# Designing a minibinder against a beta-mannosidase Ig-fold protein

The target is a beta-mannosidase Ig-fold domain-containing protein from Spirochaetia, possibly a single domain of it.

Target sequence: MKTDDLYIENALLLDRPKRCSLVNPKLSMEIAEAQKGFSITIRCKAPAFDVALDASEIEGTFSDNLFNIRPTAQKVVLFKTKEKLTVEQFKGKLNVFDLWQSSR

Starting binder sequence: SPPKILEIAGPGLEIRVLVWERKGKPNAIIRVQVDDEVAQERIRAERPLSREEVVDEIARAILKLARELGRDLDDAEIREILRALLAQ

Predicted complex (target, then binder):
Amino acid sequence: MKTDDLYIENALLLDRPKRCSLVNPKLSMEIAEAQKGFSITIRCKAPAFDVALDASEIEGTFSDNLFNIRPTAQKVVLFKTKEKLTVEQFKGKLNVFDLWQSSR
Amino acid sequence: SPPKILEIAGPGLEIRVLVWERKGKPNAIIRVQVDDEVAQERIRAERPLSREEVVDEIARAILKLARELGRDLDDAEIREILRALLAQ
């Protein structure tokens, strides 16, 4: 019989209630071609929480998702796909979400 | 209905789930971290799902991702937590 000591560390319901002050992280993204798809470099001017990437119209996988970014750093995410798209086509189908945006 | 973010933790374990609807169909992003290793998955339903069906899809994904990272989680415990969080 296996037993895990699971607990809720942080259960956030975006519609209620708010305990910390969130500020606009002012996300910016740079997208470039990469050997197996695209690279996405994400920066922010204030801490970004639970950054989510969505490209459901394109068959492929992200190397990471639903992560935090500090303003002193950047995050590089790879989107691996065999589909032939230009950077502009990929950019137009990429959706980005973060905790501040969803909590407004 | 607004998007929901769920965070579940344990020793050496972090689970994050984002759940939302697009055109009445549930979608989710699931991220599981065991120690320093991360796996993630996207769920896109092709039809509207009941709350219990959403719990089932997310639970299966969590358990699968955790197993890929070498961790066996308790199915019933994960489902109980998800039911409680998604009922709010």

Nothing here is measured in an experiment: structures and binding effects alike are computed predictions.

## The binder's sheet and second helix

Binder Val17 grazes target Leu66, and binder Arg44 rests against target Ser56. Where does a variant with Val17 to Gln and Arg44 to His belong: stronger binder, weaker binder, or no change?

Result: Predicted weaker, with no reliable bound structure. A polar replacement for valine may unsettle the second strand, but either change could be responsible. The starting design remains the running best.

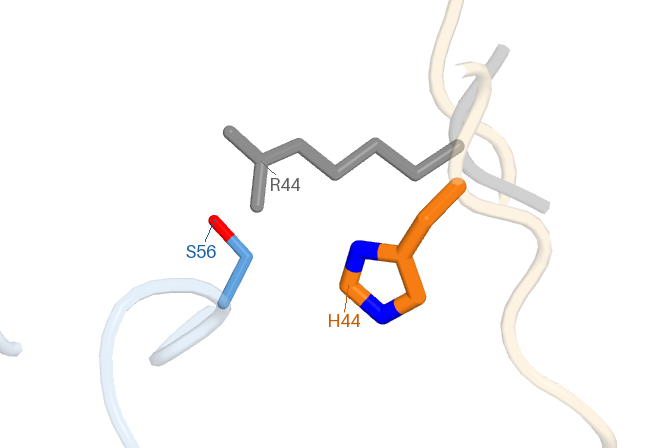
Arg44 to His beside target Ser56, with the old side chain gray, the new one orange and the target blue. These views use one predicted model apiece and draw its polar contacts as dashes; a bond that most other predictions lack is treated as absent in the text.

Binder Leu6 brushes target Asn10 and Leu12, while binder Glu77 and Gln88 lie against target Leu6 and Leu13, respectively. If the running best acquires Leu6 to Met, Glu77 to Ile and Gln88 to Gly, which way does binding move?

Result: Predicted binding stays flat, and changes that bring no gain are not kept. Ile77 still meets target Leu6, Met6 has no lasting partner, and Gly88 skims target Asp15. Binder Glu7 loses its packing and backbone hydrogen bond with target Asn10.

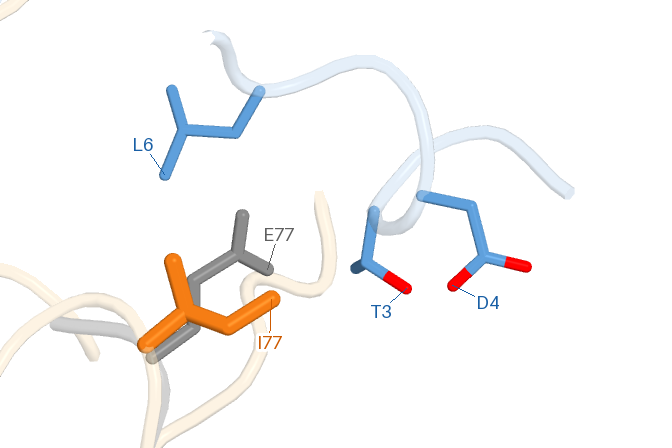
Glu77 to Ile, with target Thr3, Asp4 and Leu6.

Binder Arg16, on the second strand, forms a salt bridge with target Asp50, lies against Leu66, and hydrogen-bonds to that leucine's backbone and to Asn68. Binder Glu77 touches target Leu6. Suppose we introduce Arg16 to Glu and Glu77 to Leu. What happens?

Result: Binding is expected to weaken, and no dependable pose emerges. The charge reversal is the likelier cause, since it would put an acid beside target Asp50.

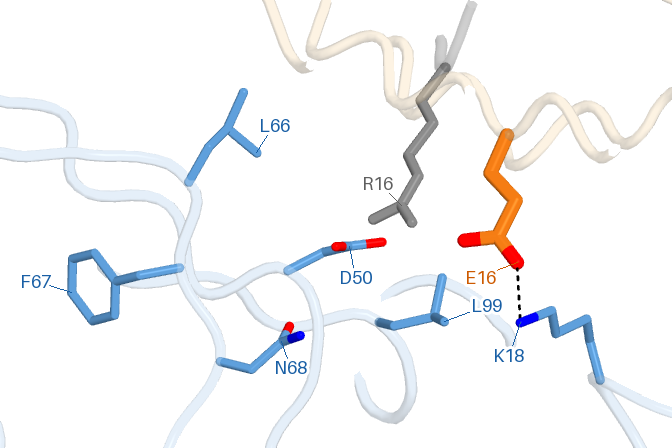
Arg16 to Glu, with target Asp50, Leu66 and Asn68.

## The first strand and the surroundings of target Asp50

Binder Ile5 pairs its backbone with target Leu12 and touches Asp50, Phe97 and Leu99. Binder Glu7 hydrogen-bonds to target Asn10 and sits near the like-charged Asp50, the partner of binder Arg16. After Ile5 to Leu, Glu7 to Thr and Arg16 to Lys, how well does the variant bind?

Result: About as well as before, by prediction. Leu5 keeps the backbone pairing, Thr7 pairs with target Glu9 and Asn10, and Lys16 retains only the salt bridge. Added backbone bonds, including one from binder Pro3 to target Leu14, may offset what lysine gives up.

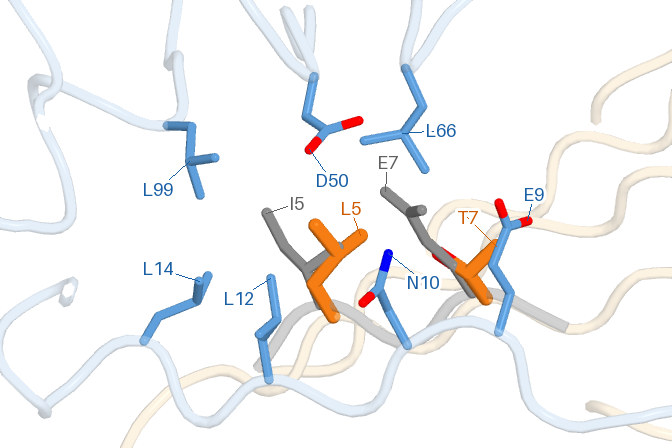
Ile5 to Leu and Glu7 to Thr, with target Glu9, Asn10, Leu12 and Asp50.

Binder Glu7 pairs with target Asn10, and binder Arg44 leans on target Ser56. Would you sort Glu7 to Tyr with Arg44 to Gln as stronger, weaker or unchanged?

Result: No predicted change. Tyr7 trades its hydrogen bonds for packing against target Ala11 and the target's own Arg16, while Gln44 hardly reaches target Ser56. Binder Ala9 loses its packing against target Tyr7 and Glu9, so gains and losses may cancel.

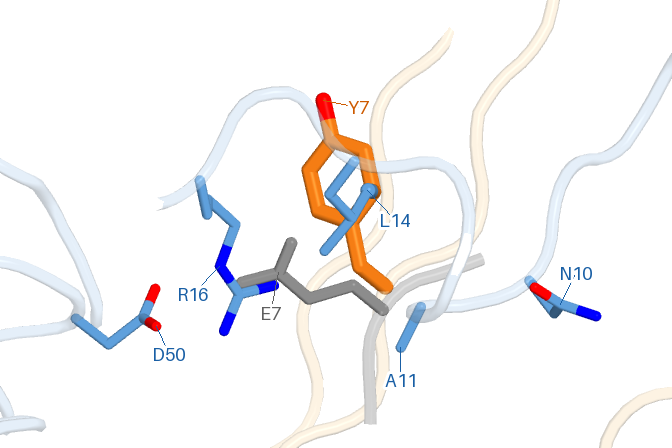
Glu7 to Tyr, with target Asn10, Ala11, Arg16 and Asp50.

Binder Ile8 just reaches target Tyr7, binder Ile29 covers target Asn65 and Leu66, and binder Arg44 meets target Ser56. Where would Ile8 to Ala, Ile29 to Pro and Arg44 to Lys send binding?

Result: Downward, in the prediction, with no trustworthy complex. Proline lacks the backbone hydrogen a strand uses for pairing and may distort the third strand, though the other changes could contribute.

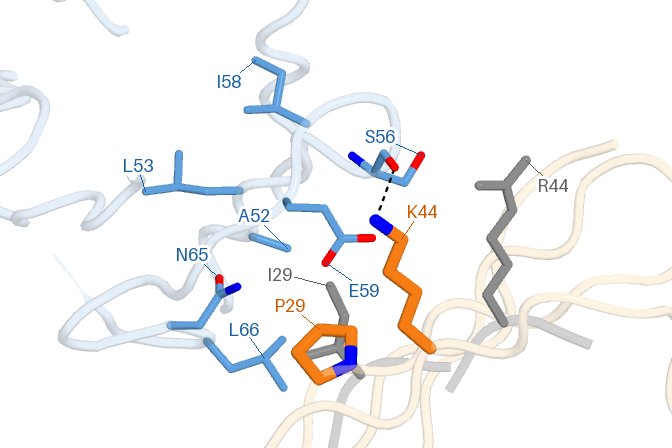
Ile29 to Pro and Arg44 to Lys, with target Ser56, Asn65 and Leu66.

Binder Lys4 lies along target Leu13, while binder Ile5 and Arg16 both contact target Asp50 and nearby hydrophobic residues. Suppose we make Lys4 to Glu, Ile5 to Ala and Arg16 to Met. What becomes of binding?

Result: It is predicted to weaken, and the binder cannot be placed reliably. Alanine offers less packing surface and methionine cannot form a salt bridge; either loss could matter, as could the added acid.

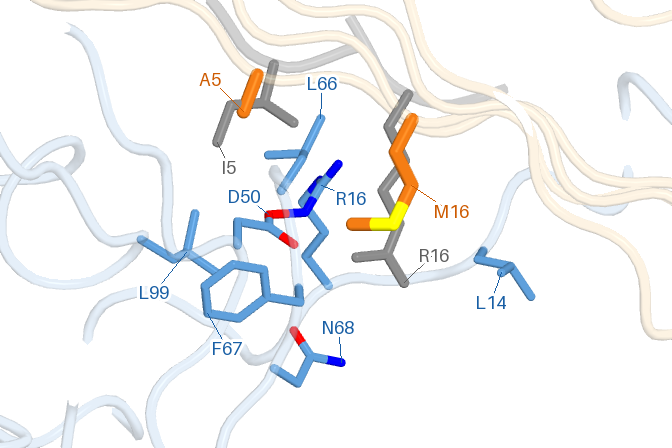
Ile5 to Ala and Arg16 to Met, with target Asp50, Leu66, Asn68 and Leu99.

Binder Ile5 sits among target Asp50, Phe97 and Leu99, and binder Arg16 balances that aspartate's charge. How well does the binder hold after Ile5 to Asp and Arg16 to Asn?

Result: Less well, as computed, with no convincing pose. Plausibly, a patch that is both oily and acidic disfavors a new negative charge, especially once the positive one is gone.

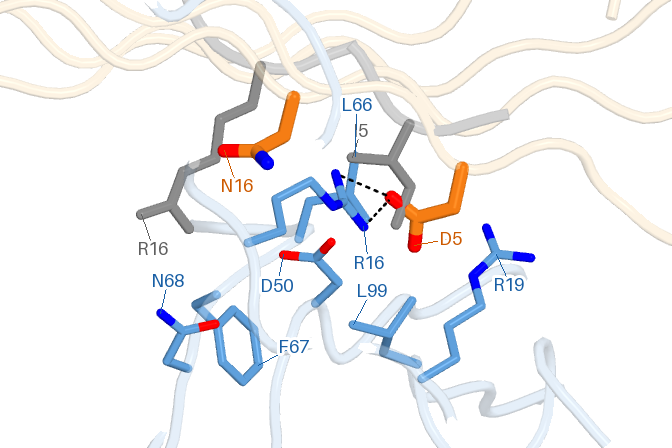
Ile5 to Asp and Arg16 to Asn, with target Asp50, Leu66, Asn68 and Leu99.

Binder Pro3, in the loop before the first strand, touches target Phe97, and binder Glu7 bonds to target Asn10. Do Pro3 to Val and Glu7 to Ser give a stronger binder, a weaker one, or no change?

Result: No change is predicted. Val3 pairs its backbone with target Leu14, and Ser7 with target Glu9 and Asn10. The cost may lie elsewhere: binder Arg16 loses its bond to the backbone of target Leu66, and binder Glu14 nears the like-charged target Glu9.

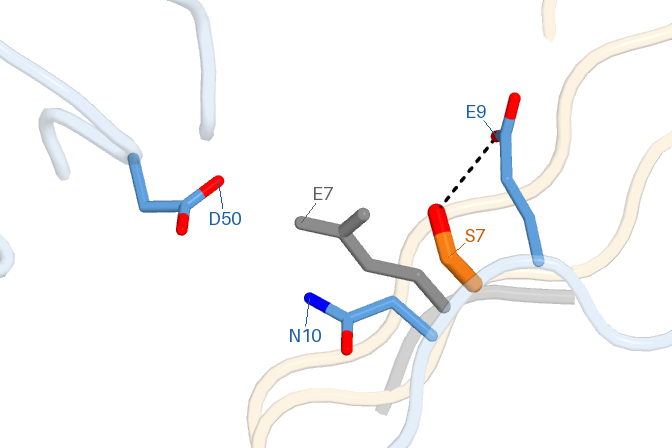
Glu7 to Ser, with target Glu9, Asn10 and Asp50.

## The second strand and the edges of the sheet

Binder Leu18 nestles against target Leu66 and Phe97, binder Lys4 touches target Leu13, and binder Pro2 has no regular partner. If the running best takes on Pro2 to Asn, Lys4 to Arg and Leu18 to Asp, which way does binding go?

Result: Modelled binding falls, and the pose is uncertain. Asp18 is the natural suspect, because burying a charge against hydrophobic side chains is costly, but it is not tested alone.

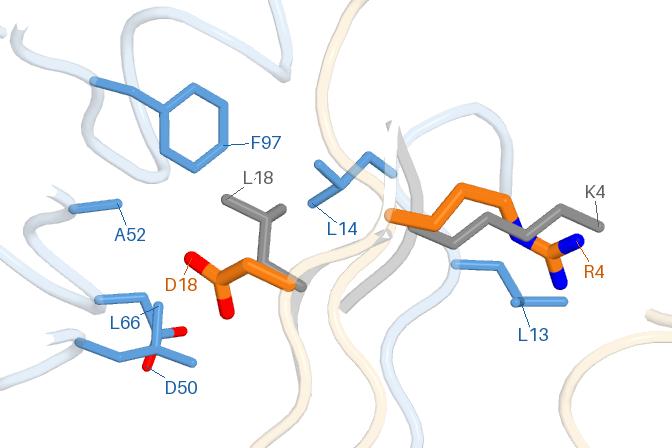
Leu18 to Asp and Lys4 to Arg, laid onto the earlier design's pose, with target Leu13, Leu66 and Phe97.

Binder Arg22 forms a salt bridge with target Asp54 and a hydrogen bond with Ser56. Binder Ile5 pairs with target Leu12, and binder Leu73 makes no lasting contact. Suppose we introduce Ile5 to Leu, Arg22 to Ala and Leu73 to Phe. What follows?

Result: Little change is expected. Leu5 keeps its pairing, Ala22 loses touch, and Phe73 settles on target Leu6 as binder Glu77 leaves it. Either the Arg22 salt bridge is dispensable or the new contacts compensate.

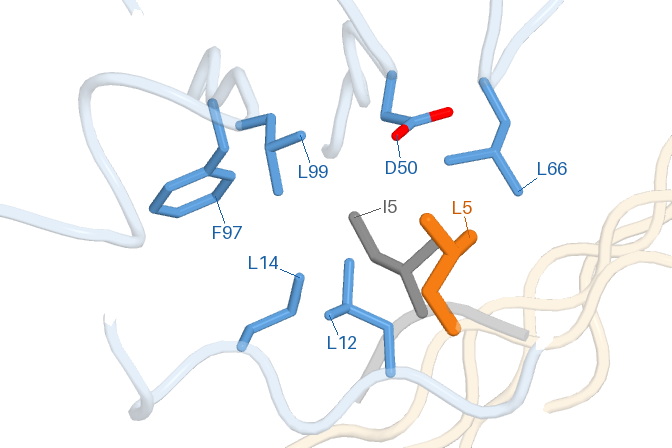
Ile5 to Leu, with target Leu12, Asp50, Phe97 and Leu99.

Binder Glu7 pairs with target Asn10, near Asp50. Binder Gln40, on the fourth strand, bonds to the backbone of target Phe62 and touches Asp64. Binder Ile81, on the second helix, covers target Leu6 and Ile8. How well does the variant bind after Glu7 to Tyr, Gln40 to Pro and Ile81 to Asn?

Result: Far better, by prediction, and it becomes the running best with all three changes. The pose shifts. Tyr7 pairs its backbone with target Glu9 and touches Leu14, Pro40 sits on target Ser63 and Asp64, and Asn81 meets target Ile8. Removing an acid near target Asp50 may help, yet earlier variants do that without gain, one with this same tyrosine. The benefit may therefore come from the combination and its new seating.

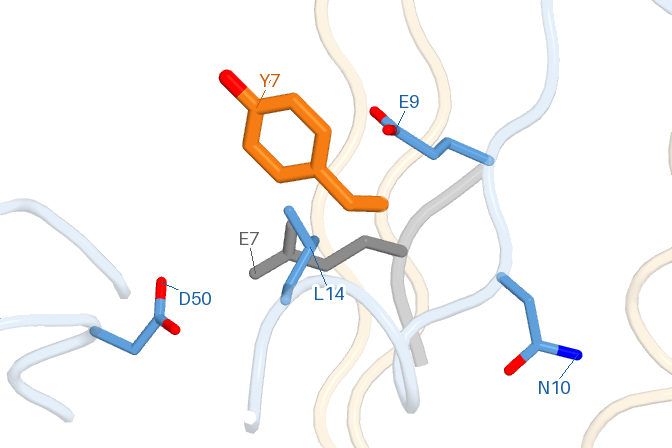
Glu7 to Tyr, with target Glu9, Asn10, Leu14 and Asp50.

Binder Ala9 pairs its backbone with target Tyr7, while binder Glu14 has no consistent contact. In which bin do Ala9 to Gln and Glu14 to Asp fall: stronger, weaker or unchanged?

Result: Predicted stronger, and both changes join the running best. Gln9 keeps the same backbone bond and Asp14 remains unengaged, so the contacts do not explain the gain.

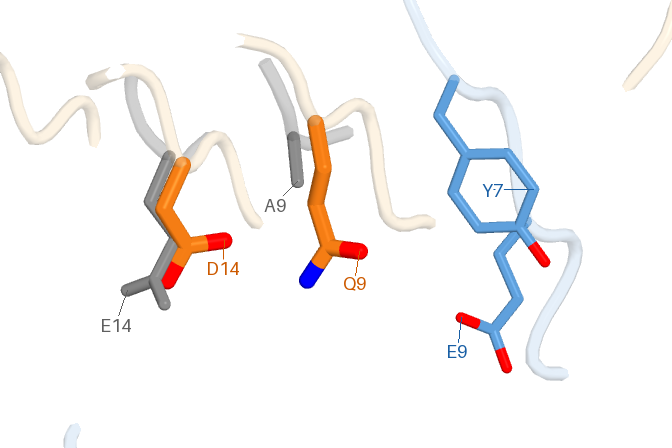
Ala9 to Gln and Glu14 to Asp, with target Tyr7 and Glu9.

## The first and fourth strands

Binder Ile5 now rests on target Ala11 and Asp50. Binder Ile30 skims target Leu66, and binder Arg42 forms a salt bridge with target Asp54. Which direction would binding take with Ile5 to Leu, Ile30 to Val and Arg42 to Lys?

Result: Downward, as computed, so the running best stands. Leu5 gains a backbone bond with target Ala11, Val30 has no stable contact, and Lys42 only brushes target Asp54 and Ser56. The shorter lysine may cost binding by letting the salt bridge go.

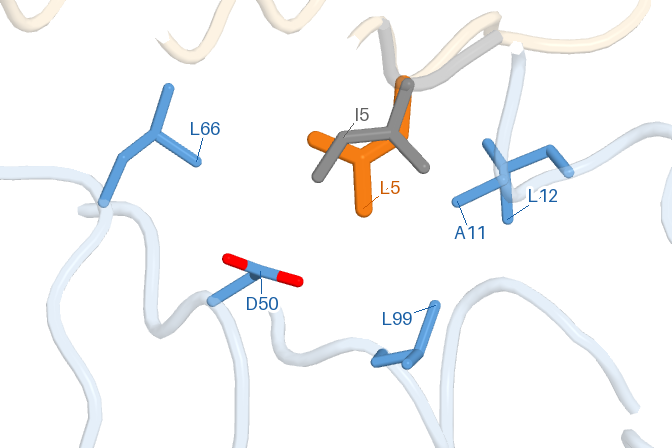
Ile5 to Leu, with target Ala11, Leu12 and Asp50.

Suppose we make just Ile5 to Leu and Arg42 to Lys, again altering the packing on target Ala11 and Asp50 and the bridge to target Asp54. What happens?

Result: Binding is again expected to weaken, so the drop does not require Val30. Leu5 touches target Asp50, while Lys42 makes only glancing contacts around target Ser56. The lost salt bridge is common to both variants, but so is Leu5.

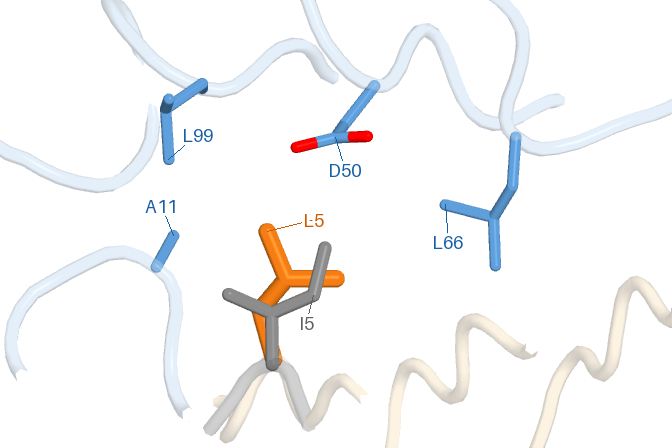
Ile5 to Leu, with target Ala11, Asp50, Leu66 and Leu99.

Binder Tyr7 now pairs with target Glu9, lies against Glu9, Ala11 and Asp50, and hydrogen-bonds to that aspartate. Binder Lys4 grazes target Leu12, and binder Pro40 covers target Ser63 and Asp64. After Lys4 to Tyr, Tyr7 to Trp and Pro40 to Lys, how well does it bind?

Result: Far less well, by prediction, with no credible pose. Tryptophan is bulkier than tyrosine and lacks its hydroxyl, and lysine lacks proline's rigidity. Either could upset the new seating, though none of the changes is isolated.

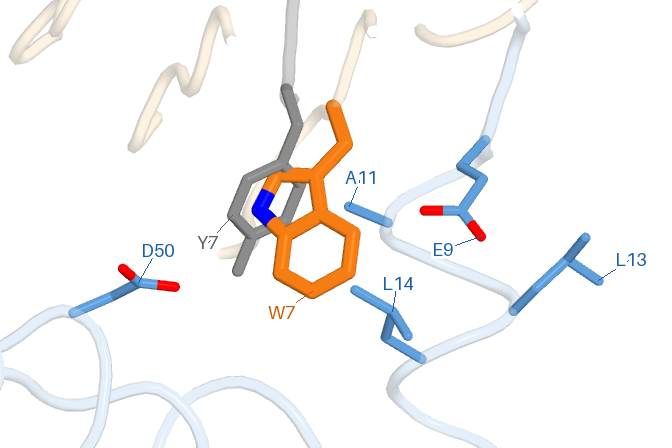
Tyr7 to Trp, with target Glu9, Ala11 and Asp50.

Binder Ile5 contacts target Ala11 and Asp50, whereas binder Val54, in the first helix, has no regular target partner. If the running best acquires Ile5 to Leu and Val54 to Thr, where does binding move?

Result: Predicted binding stays level. Leu5 touches target Asp50, and Thr54 stays unengaged. Leucine seems tolerated, which points to Arg42 to Lys as the cause of the drops in the variants carrying both.

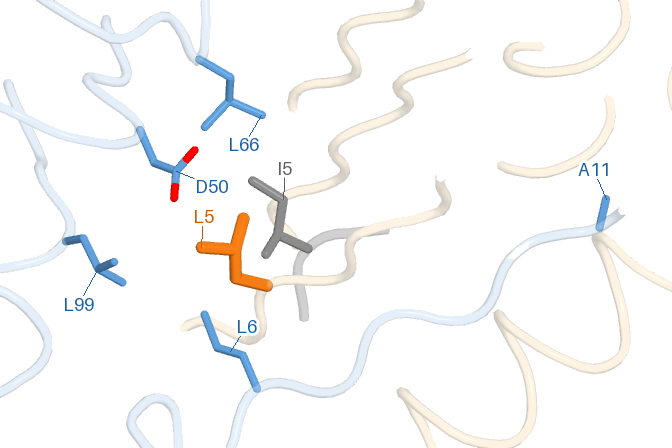
Ile5 to Leu, with target Leu6, Ala11, Asp50 and Leu99.

Binder Ile62, also in the first helix, makes no lasting target contact, while binder Ile5 meets target Ala11 and Asp50. Is a variant with Ile5 to Leu and Ile62 to Val stronger, weaker or unchanged?

Result: Unchanged, as modelled. Val62 stays unengaged, and Leu5 keeps the packing and adds a backbone bond to target Ala11. An extra hydrogen bond evidently need not raise predicted affinity.

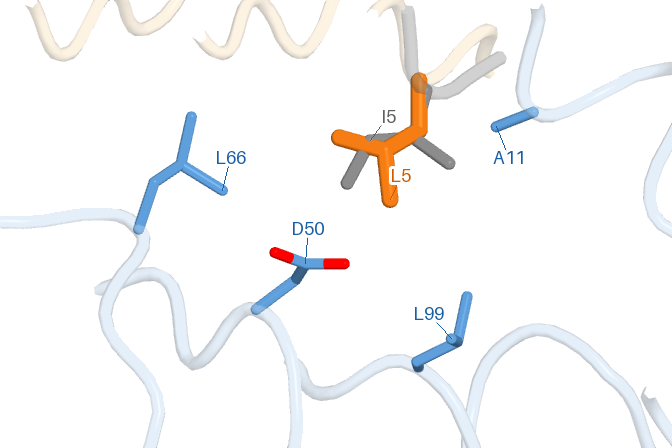
Ile5 to Leu, with target Ala11, Asp50, Leu66 and Leu99.

## The whole interface

The best design overall carries Glu7 to Tyr, Ala9 to Gln, Glu14 to Asp, Gln40 to Pro and Ile81 to Asn. It is predicted to bind far better than the start, through a confidently modelled interface.

Final binder sequence: SPPKILYIQGPGLDIRVLVWERKGKPNAIIRVQVDDEVAPERIRAERPLSREEVVDEIARAILKLARELGRDLDDAEIRENLRALLAQ

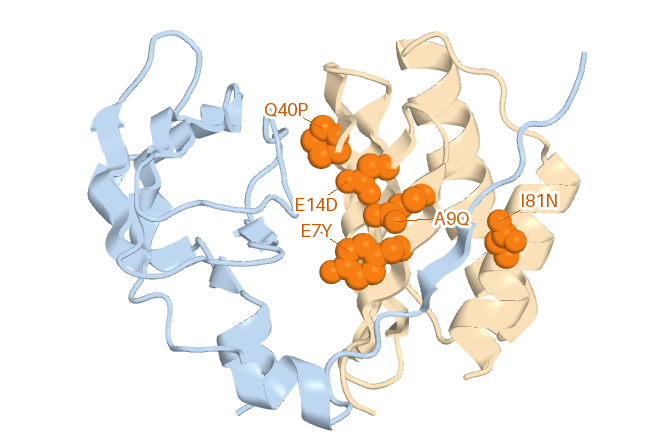
The final complex, with the target pale blue, the binder pale orange and the side chains that differ from the start as orange spheres.

So what does this target want? The predictions favor a first binder strand that pairs its backbone with target Tyr7 and Glu9. On that strand, they favor isoleucine or leucine at position 5 and a tyrosine at 7 that reaches target Ala11 and Asp50. The tyrosine's advantage appears together with binder Pro40 and Asn81, and binder Gln9 and Asp14 add to it as a pair, for unclear reasons.

At the center, the favored design sets hydrophobic binder Leu18 and Ile29 against target Leu66, with Leu18 also reaching target Phe97. Around them, binder arginines meet the target's acids: Arg16 with Asp50, Arg31 with Asp64, and Arg42 and Arg44 with Asp54. Lysine appears tolerable at 16 but not at 42, and Arg31 is never varied.

The predictions disfavor variants that remove the positive charge at binder position 16, put aspartate at 5 or 18, shrink 5 to alanine, put proline at 29, or replace Tyr7 and Pro40 with tryptophan and lysine. Each warning is inferred from changes made in groups, but together they favor keeping the center hydrophobic and giving the target's Asp50, Asp54 and Asp64 positive partners long enough to reach them.